Mutations in a minibinder against an HxlR-family regulator

The target is an HxlR-family DNA-binding transcriptional regulator from Actinomycetes: MTRQALERLAAKWRVLLIYSLLAGPRRPAELRRRVPGITQKMLTETLRGMEADGLVERRVLKQAAPQHVEYELTALGLTLEEPLAAICKWASVNH

The starting design is an 84-residue minibinder: MISEDFIGELASVFRQYASKIRNVVENGGDDMDEQIERLIREFKREIRSVLRDYNYPNPDILLDLYDDLLDMYLEVVRARRAAA

Backbone model:
Amino acid sequence: MTRQALERLAAKWRVLLIYSLLAGPRRPAELRRRVPGITQKMLTETLRGMEADGLVERRVLKQAAPQHVEYELTALGLTLEEPLAAICKWASVNH
Amino acid sequence: MISEDFIGELASVFRQYASKIRNVVENGGDDMDEQIERLIREFKREIRSVLRDYNYPNPDILLDLYDDLLDMYLEVVRARRAAA
């Protein structure tokens, strides 16, 4: 797999994760179920990159083990809501 | 500052250029690739203009996201054309 292909795949995970977070905060396990095919490693790496870029915020709801962590879109991440809805309306991935 | 007007303008630019790109792909011609390249450049310019007008502090991040969205839309439209 070329570097260019890896970069495009990483970009797809960001968009799909933003889409999954539009309804509100979600735990990593919920995000993994909503984005089929993403590995735990890719999920963790993608979420950390999105956090560093200011697209999501990580919230630790319980510090004691096991930690209770959720991710939530920032205002920046929420700007994608309407274009994602338009893509879903225009593109029928099922046909 | 993130406002409904800001979000609406970004979404409006995306919708406009998504429609233009779809029309180029569906109506195809000898210069289809050139037309698509021009539309992508115009799209980026328009998104950057909205980011400037609202003085958004990290414009490259949003520009990259909207570029990715248009690329995904283009891929979907091309796939449907090839299946036709």

The site is mostly helical and takes in target residues from A11 to I18, D53 and L55, and much of the stretch from L76 to N94. All structures and binding outcomes here come from a prediction model, not from an assay.

The first candidate carries M72F in helix 3 of the binder. The starting design cannot be placed reliably on the target, so M72 has no known partners. Introducing M72F increases the predicted affinity, and the candidate becomes the best design so far. F72 rests against target V15 and L16, where a rigid ring probably gives a better foothold than flexible methionine.

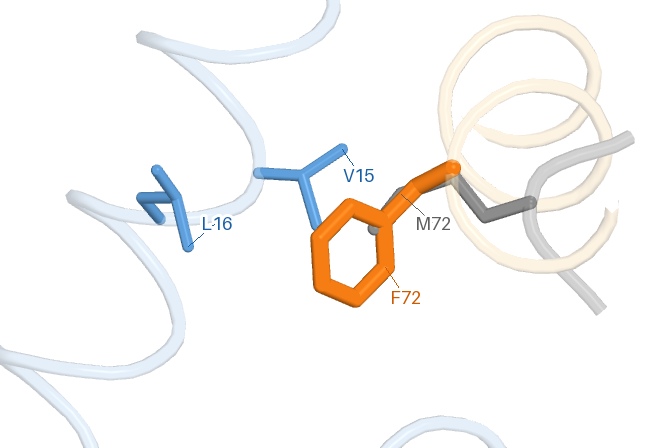
M72F beside target V15 and L16, with the old side chain in gray, the new one in orange and target residues in blue. Only one of the repeated predictions is pictured each time, with dashes for its possible hydrogen bonds; the text goes by what most predictions agree on, which may be fewer bonds.

I7R/A18L alters helix 1, where I7 grazes target T79 and E82 and A18 has no lasting partner. Its predicted binding is judged better than that of the best design so far, and both mutations are kept. R7 forms salt bridges with target E81 and E82 and a hydrogen bond to the L78 backbone, while L18 reaches target A86 and I87. Either the charge pairing or the added nonpolar contact could be responsible.

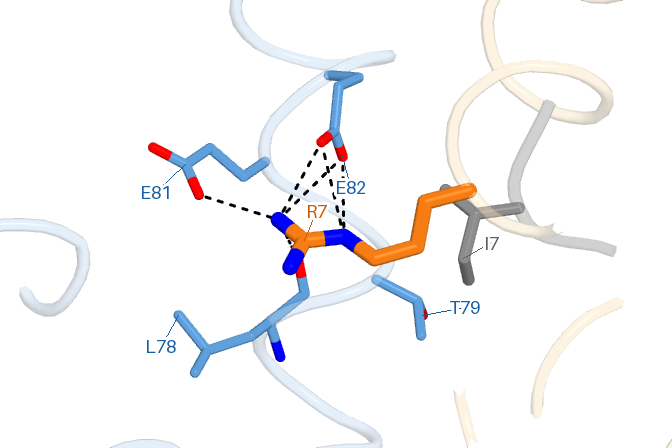
I7R with target L78, T79, E81 and E82.

Y73F removes the hydroxyl from a helix 3 ring lying against target I87 and W90. This form of the binder is predicted to grip the target much more tightly, and it is carried forward. F73 keeps the same partners, but binder L18 now meets target W90, and both L18 and R22 hydrogen-bond with that residue, while R7 lets go of target L78 and E81. Shedding a polar group on this hydrophobic patch may let the binder settle more closely around W90.

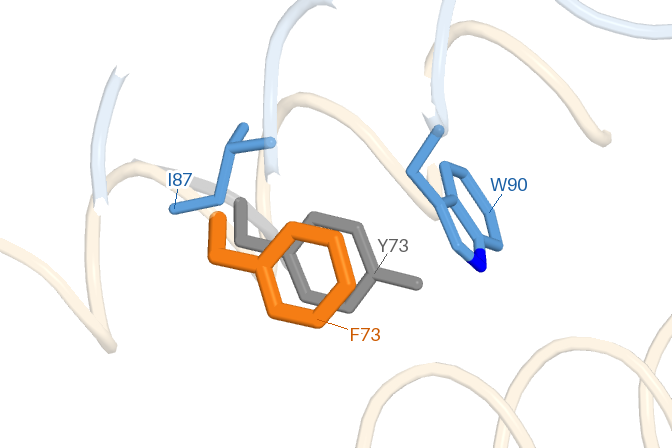
Y73F with target I87 and W90.

In I2V/Y66H/D71Q, the original I2 touches target T79, Y66 hydrogen-bonds to T79 and covers L80 and P83, and D71 makes no consistent contact. Following these mutations, the modelled complex shows impaired binding. V2 touches target A75 and T79, Q71 stays free, and H66 retains only L80. The links from binder L18 and R22 to target W90 also vanish. The lost tyrosine contacts are a plausible cause, but no mutation is isolated.

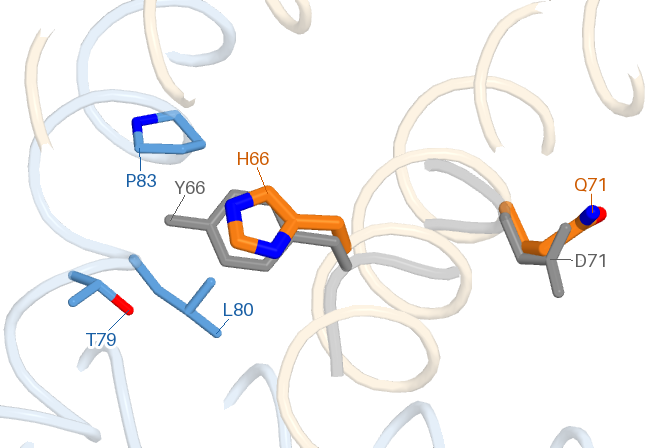
Y66H and D71Q, with target T79, L80 and P83.

Y56F/I61H/L62Y changes loop residue Y56 and helix 3 residue L62, both against target L76, and I61, which lies on target D53 and L55. The binder bearing them falls far short of the best design so far in predicted binding. F56 and Y62 still touch L76, and new hydrogen bonds join H61 to the target D53 backbone and Y62 to T79. These apparently do not offset the lost contact with L55 and the release of W90 by binder L18 and R22.

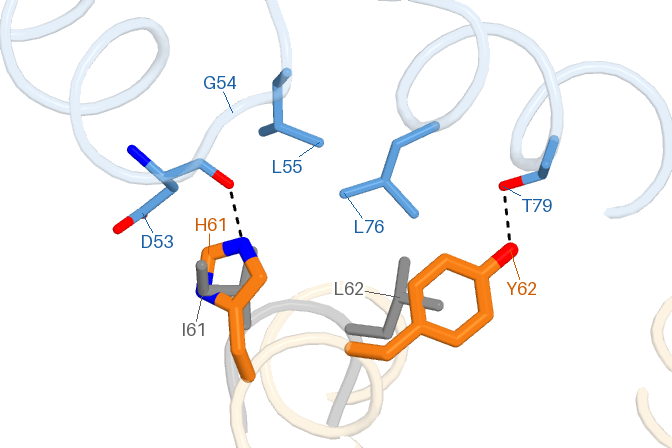
I61H and L62Y with target D53, G54, L55, L76 and T79.

E75D shortens a helix 3 side chain that has no regular partner on the target. Introducing it leaves the predicted affinity essentially unchanged, and it is not kept. D75 gains a salt bridge with target R8, which may be too exposed to solvent to add much.

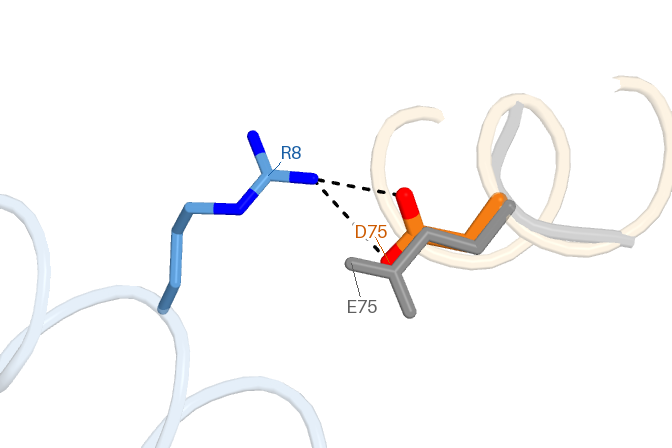
E75D with target R8.

N58H replaces a loop residue that stays clear of the target. Its predicted binding is judged worse than that of the best design so far. H58 also makes no contact, yet binder L18 and R22 lose target W90 and R7 returns to target L78. The effect seems indirect, and the local contacts do not explain it.

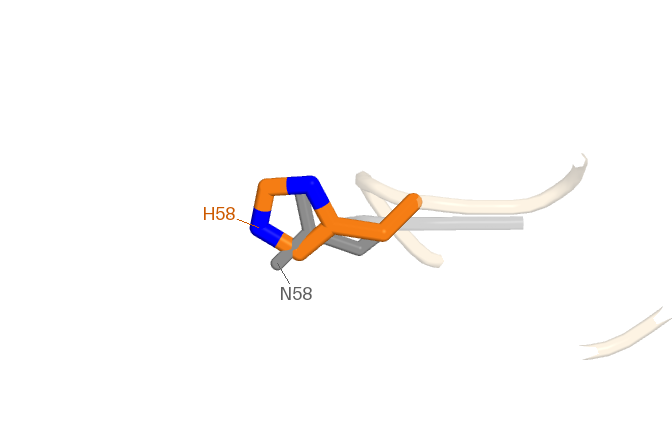
N58H, with no target residue near enough to draw.

Y56W/D64E/Y66H alters Y56 beside target L76, D64 with its backbone hydrogen bond to target R14, and Y66 over target T79, L80 and P83. This form is expected to grip the target far less tightly. W56 stays on L76 and E64 forms a salt bridge with R14, but H66 only brushes L80, and helix 1 again loosens from target W90. The smaller, more polar histidine may be unable to stand in for tyrosine, although the other mutations could contribute.

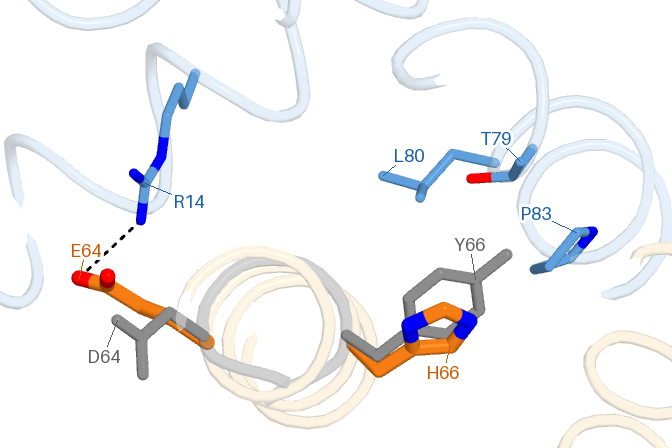
Y66H and D64E with target R14, T79, L80 and P83.

N58H/Y66H combines mutations at the noncontacting N58 and at Y66, the partner of target T79, L80 and P83. Following the pair, the complex shows severely impaired binding in the prediction. Neither histidine holds a contact, and binder L18 and R22 again leave target W90. The decline exceeds that of N58H alone, which suggests that losing Y66 has a cost of its own.

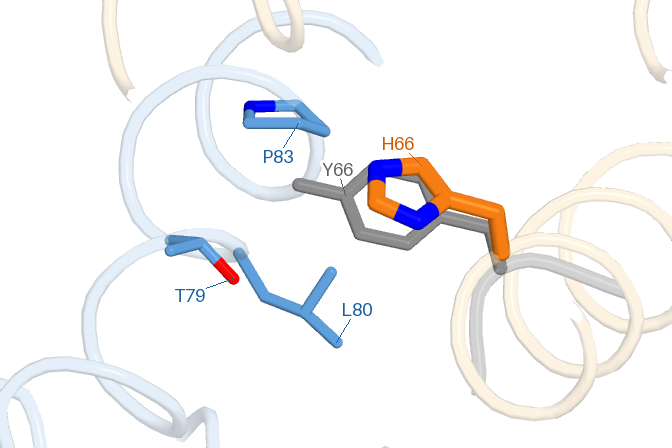
Y66H with target T79, L80 and P83.

E26M/D71Q replaces acidic residues in helices 1 and 3, neither of which engages the target steadily. The binder bearing it is predicted to underperform the best design so far by a wide margin. M26 and Q71 find no partners, and the links from binder L18 and R22 to target W90 disappear. The contacts do not show why.

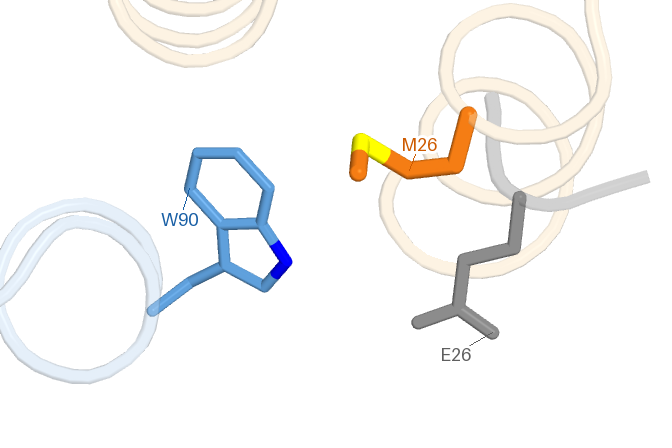
E26M near target W90, with the old binder superimposed on the new pose.

R7Y/L62W/V77L affects the salt bridge from R7 to target E82, the contact of L62 with target L76, and that of V77 with target W90. Introducing these mutations sharply decreases the predicted affinity. The binder can no longer be placed with confidence, so its new contacts are unknown. Lost charge pairing and crowding by larger side chains are both possible causes.

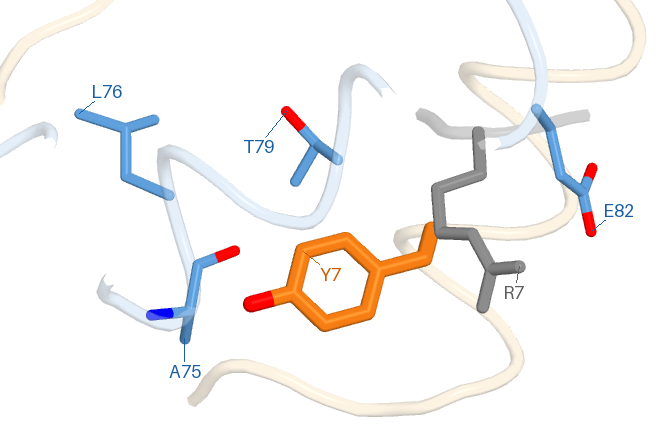
R7Y with target A75, L76, T79 and E82.

Y66E/L69N changes Y66, on target T79, L80 and P83, together with L69, which sits among target L80, P83, L84 and I87. Its predicted binding is judged far worse than that of the best design so far. No reliable binding arrangement emerges, probably because charged and polar side chains suit this hydrophobic surface poorly.

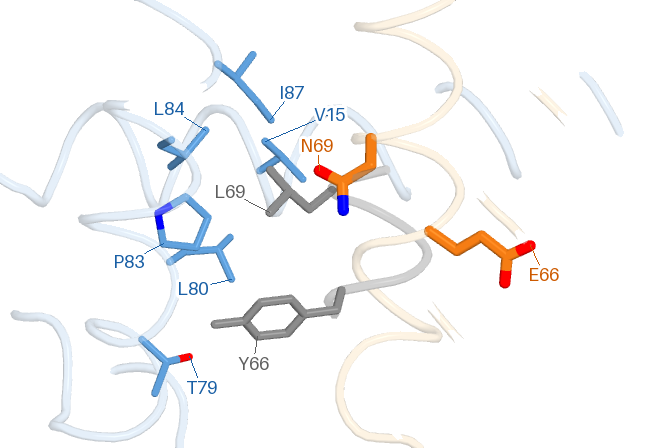
L69N and Y66E, with the variant superimposed on the earlier design's pose, beside target V15, T79, L80, P83, L84 and I87.

I61V trims one carbon from the side chain against target D53 and L55. This form is predicted to hold the target less tightly. V61 keeps both partners, while binder F72 loses target L16 and binder F14 gains target I87. The shorter side chain may fill its space less well and let the binder shift.

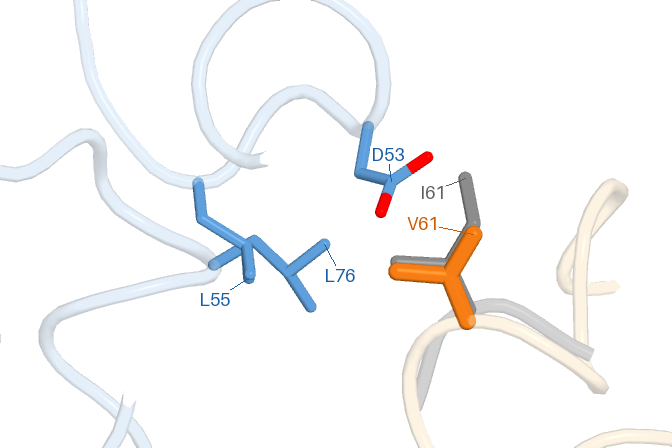
I61V with target D53, L55 and L76.

V76A/R80Q lies late in helix 3, where V76 lightly touches target W90 and A91, and R80 rests on W90 and hydrogen-bonds to the V93 backbone. Following these mutations, the computed complex shows weaker binding. A76 is out of contact, while Q80 touches target W90, N94 and H95 and hydrogen-bonds to the N94 backbone. Binder L18 and R22 lose W90, so poorer enclosure of this tryptophan is a possible reason.

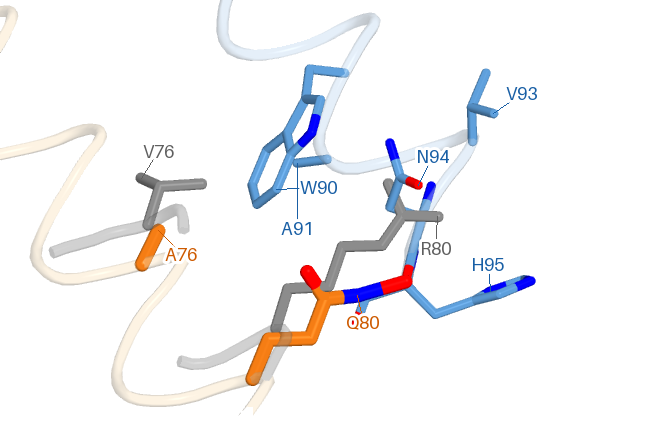
R80Q and V76A with target W90, A91, V93, N94 and H95.

M1S/I2V/R80V changes the free M1, I2 beside target T79, and R80 at target W90 and V93. The binder bearing it outperforms the best design so far in predicted binding and takes its place. S1 and V2 make no lasting contact, V80 nestles against target W90 and A91, and binder I21 now also reaches W90. Compact hydrophobic packing there is a likely explanation, though R80V is not tested alone.

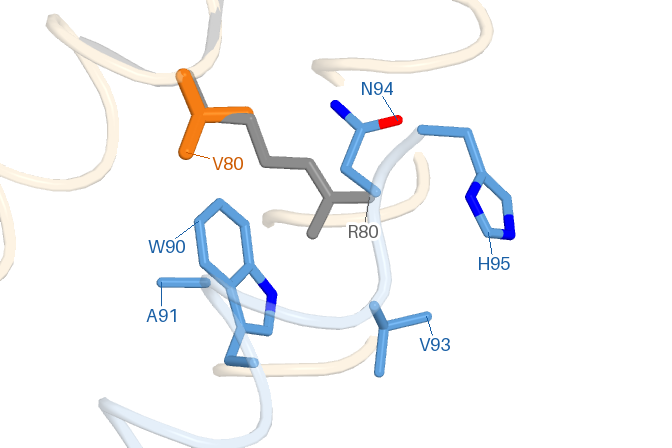
R80V with target W90, A91, V93, N94 and H95.

L69A shrinks the leucine seated among target L80, P83, L84 and I87. Introducing it greatly decreases the predicted affinity. A69 only skims target V15, L80 and I87, and binder R7 loses its salt bridge to target E82. Alanine probably leaves a cavity, which, with the earlier result involving L69N, suggests that the position needs nonpolar bulk.

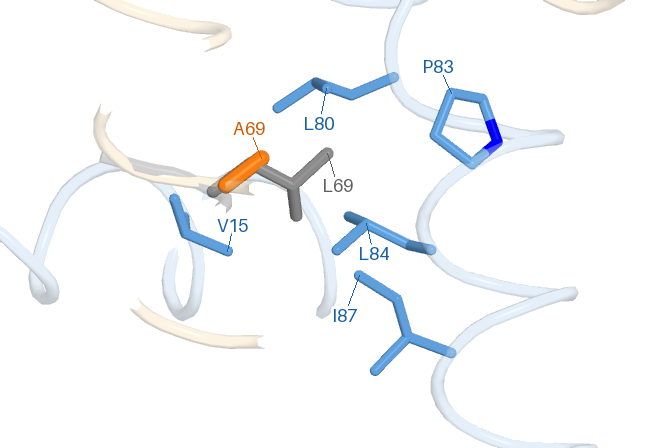
L69A with target V15, L80, P83, L84 and I87.

D71Q, now on its own, neutralizes a helix 3 residue with no persistent target contact. Its predicted binding is judged much worse than that of the best design so far. Q71 remains free, but binder L18 and I21 lose target W90. The mutation may have contributed to the earlier declines that included it, though the contacts offer no mechanism.

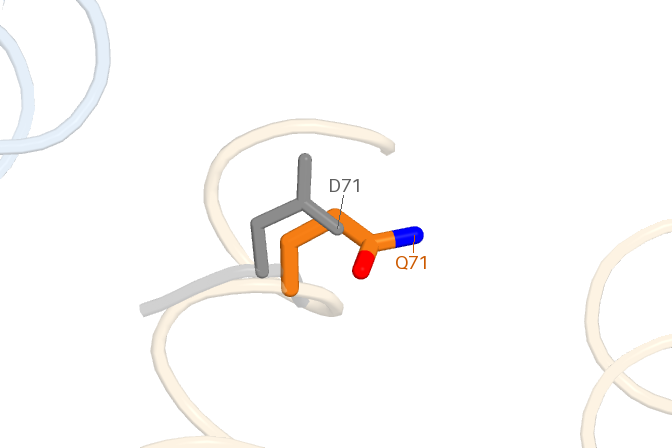
D71Q, with no target residue within drawing range.

D30P places proline in a binder loop, at a position that does not engage the target. This form is predicted to grip about as tightly as the best design so far, and it is not adopted. P30 likewise touches nothing on the target, and the loop appears to tolerate it.

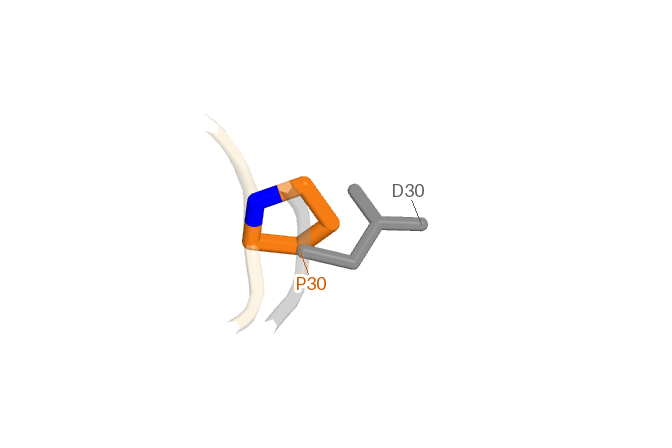
D30P, with no target residue close enough to show.

The best design overall carries M1S/I2V/I7R/A18L/M72F/Y73F/R80V. Its interface is modelled with confidence, and its predicted binding far exceeds that of the starting design.

Its sequence is: SVSEDFRGELASVFRQYLSKIRNVVENGGDDMDEQIERLIREFKREIRSVLRDYNYPNPDILLDLYDDLLDFFLEVVRAVRAAA

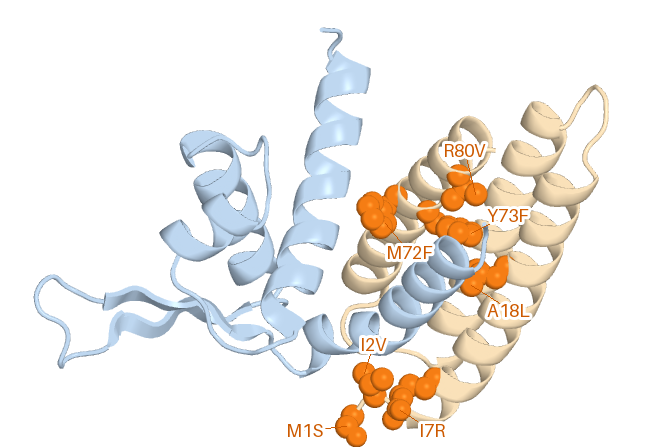
The final complex, with the target in pale blue, the binder in pale orange and side chains that differ from the start as orange spheres.

The predictions favor a largely hydrophobic helix 3 along this target. They favor leucine at binder position 69 against target L80, P83, L84 and I87, phenylalanine at 72 against V15 and L16, and phenylalanine over tyrosine at 73 against I87 and W90. Tyrosine appears to suit position 66, where it covers target L80 and P83 and hydrogen-bonds to T79, and isoleucine is preferred to valine at 61, beside target D53 and L55.

Target W90 is the other focus. Binder L18, I21, R22 and V25 close on it from helix 1, with F73, V76, V77 and V80 from helix 3, and most candidates with weaker predicted binding lose part of this enclosure. At the margins, binder R7 pairs with target E82 and binder D68 with target R14, although an added salt bridge at 75 brings no predicted gain. The predictions disfavor small or polar replacements at 66 and 69, and also N58H and D71Q, which show that a residue without target contacts is not necessarily free to change.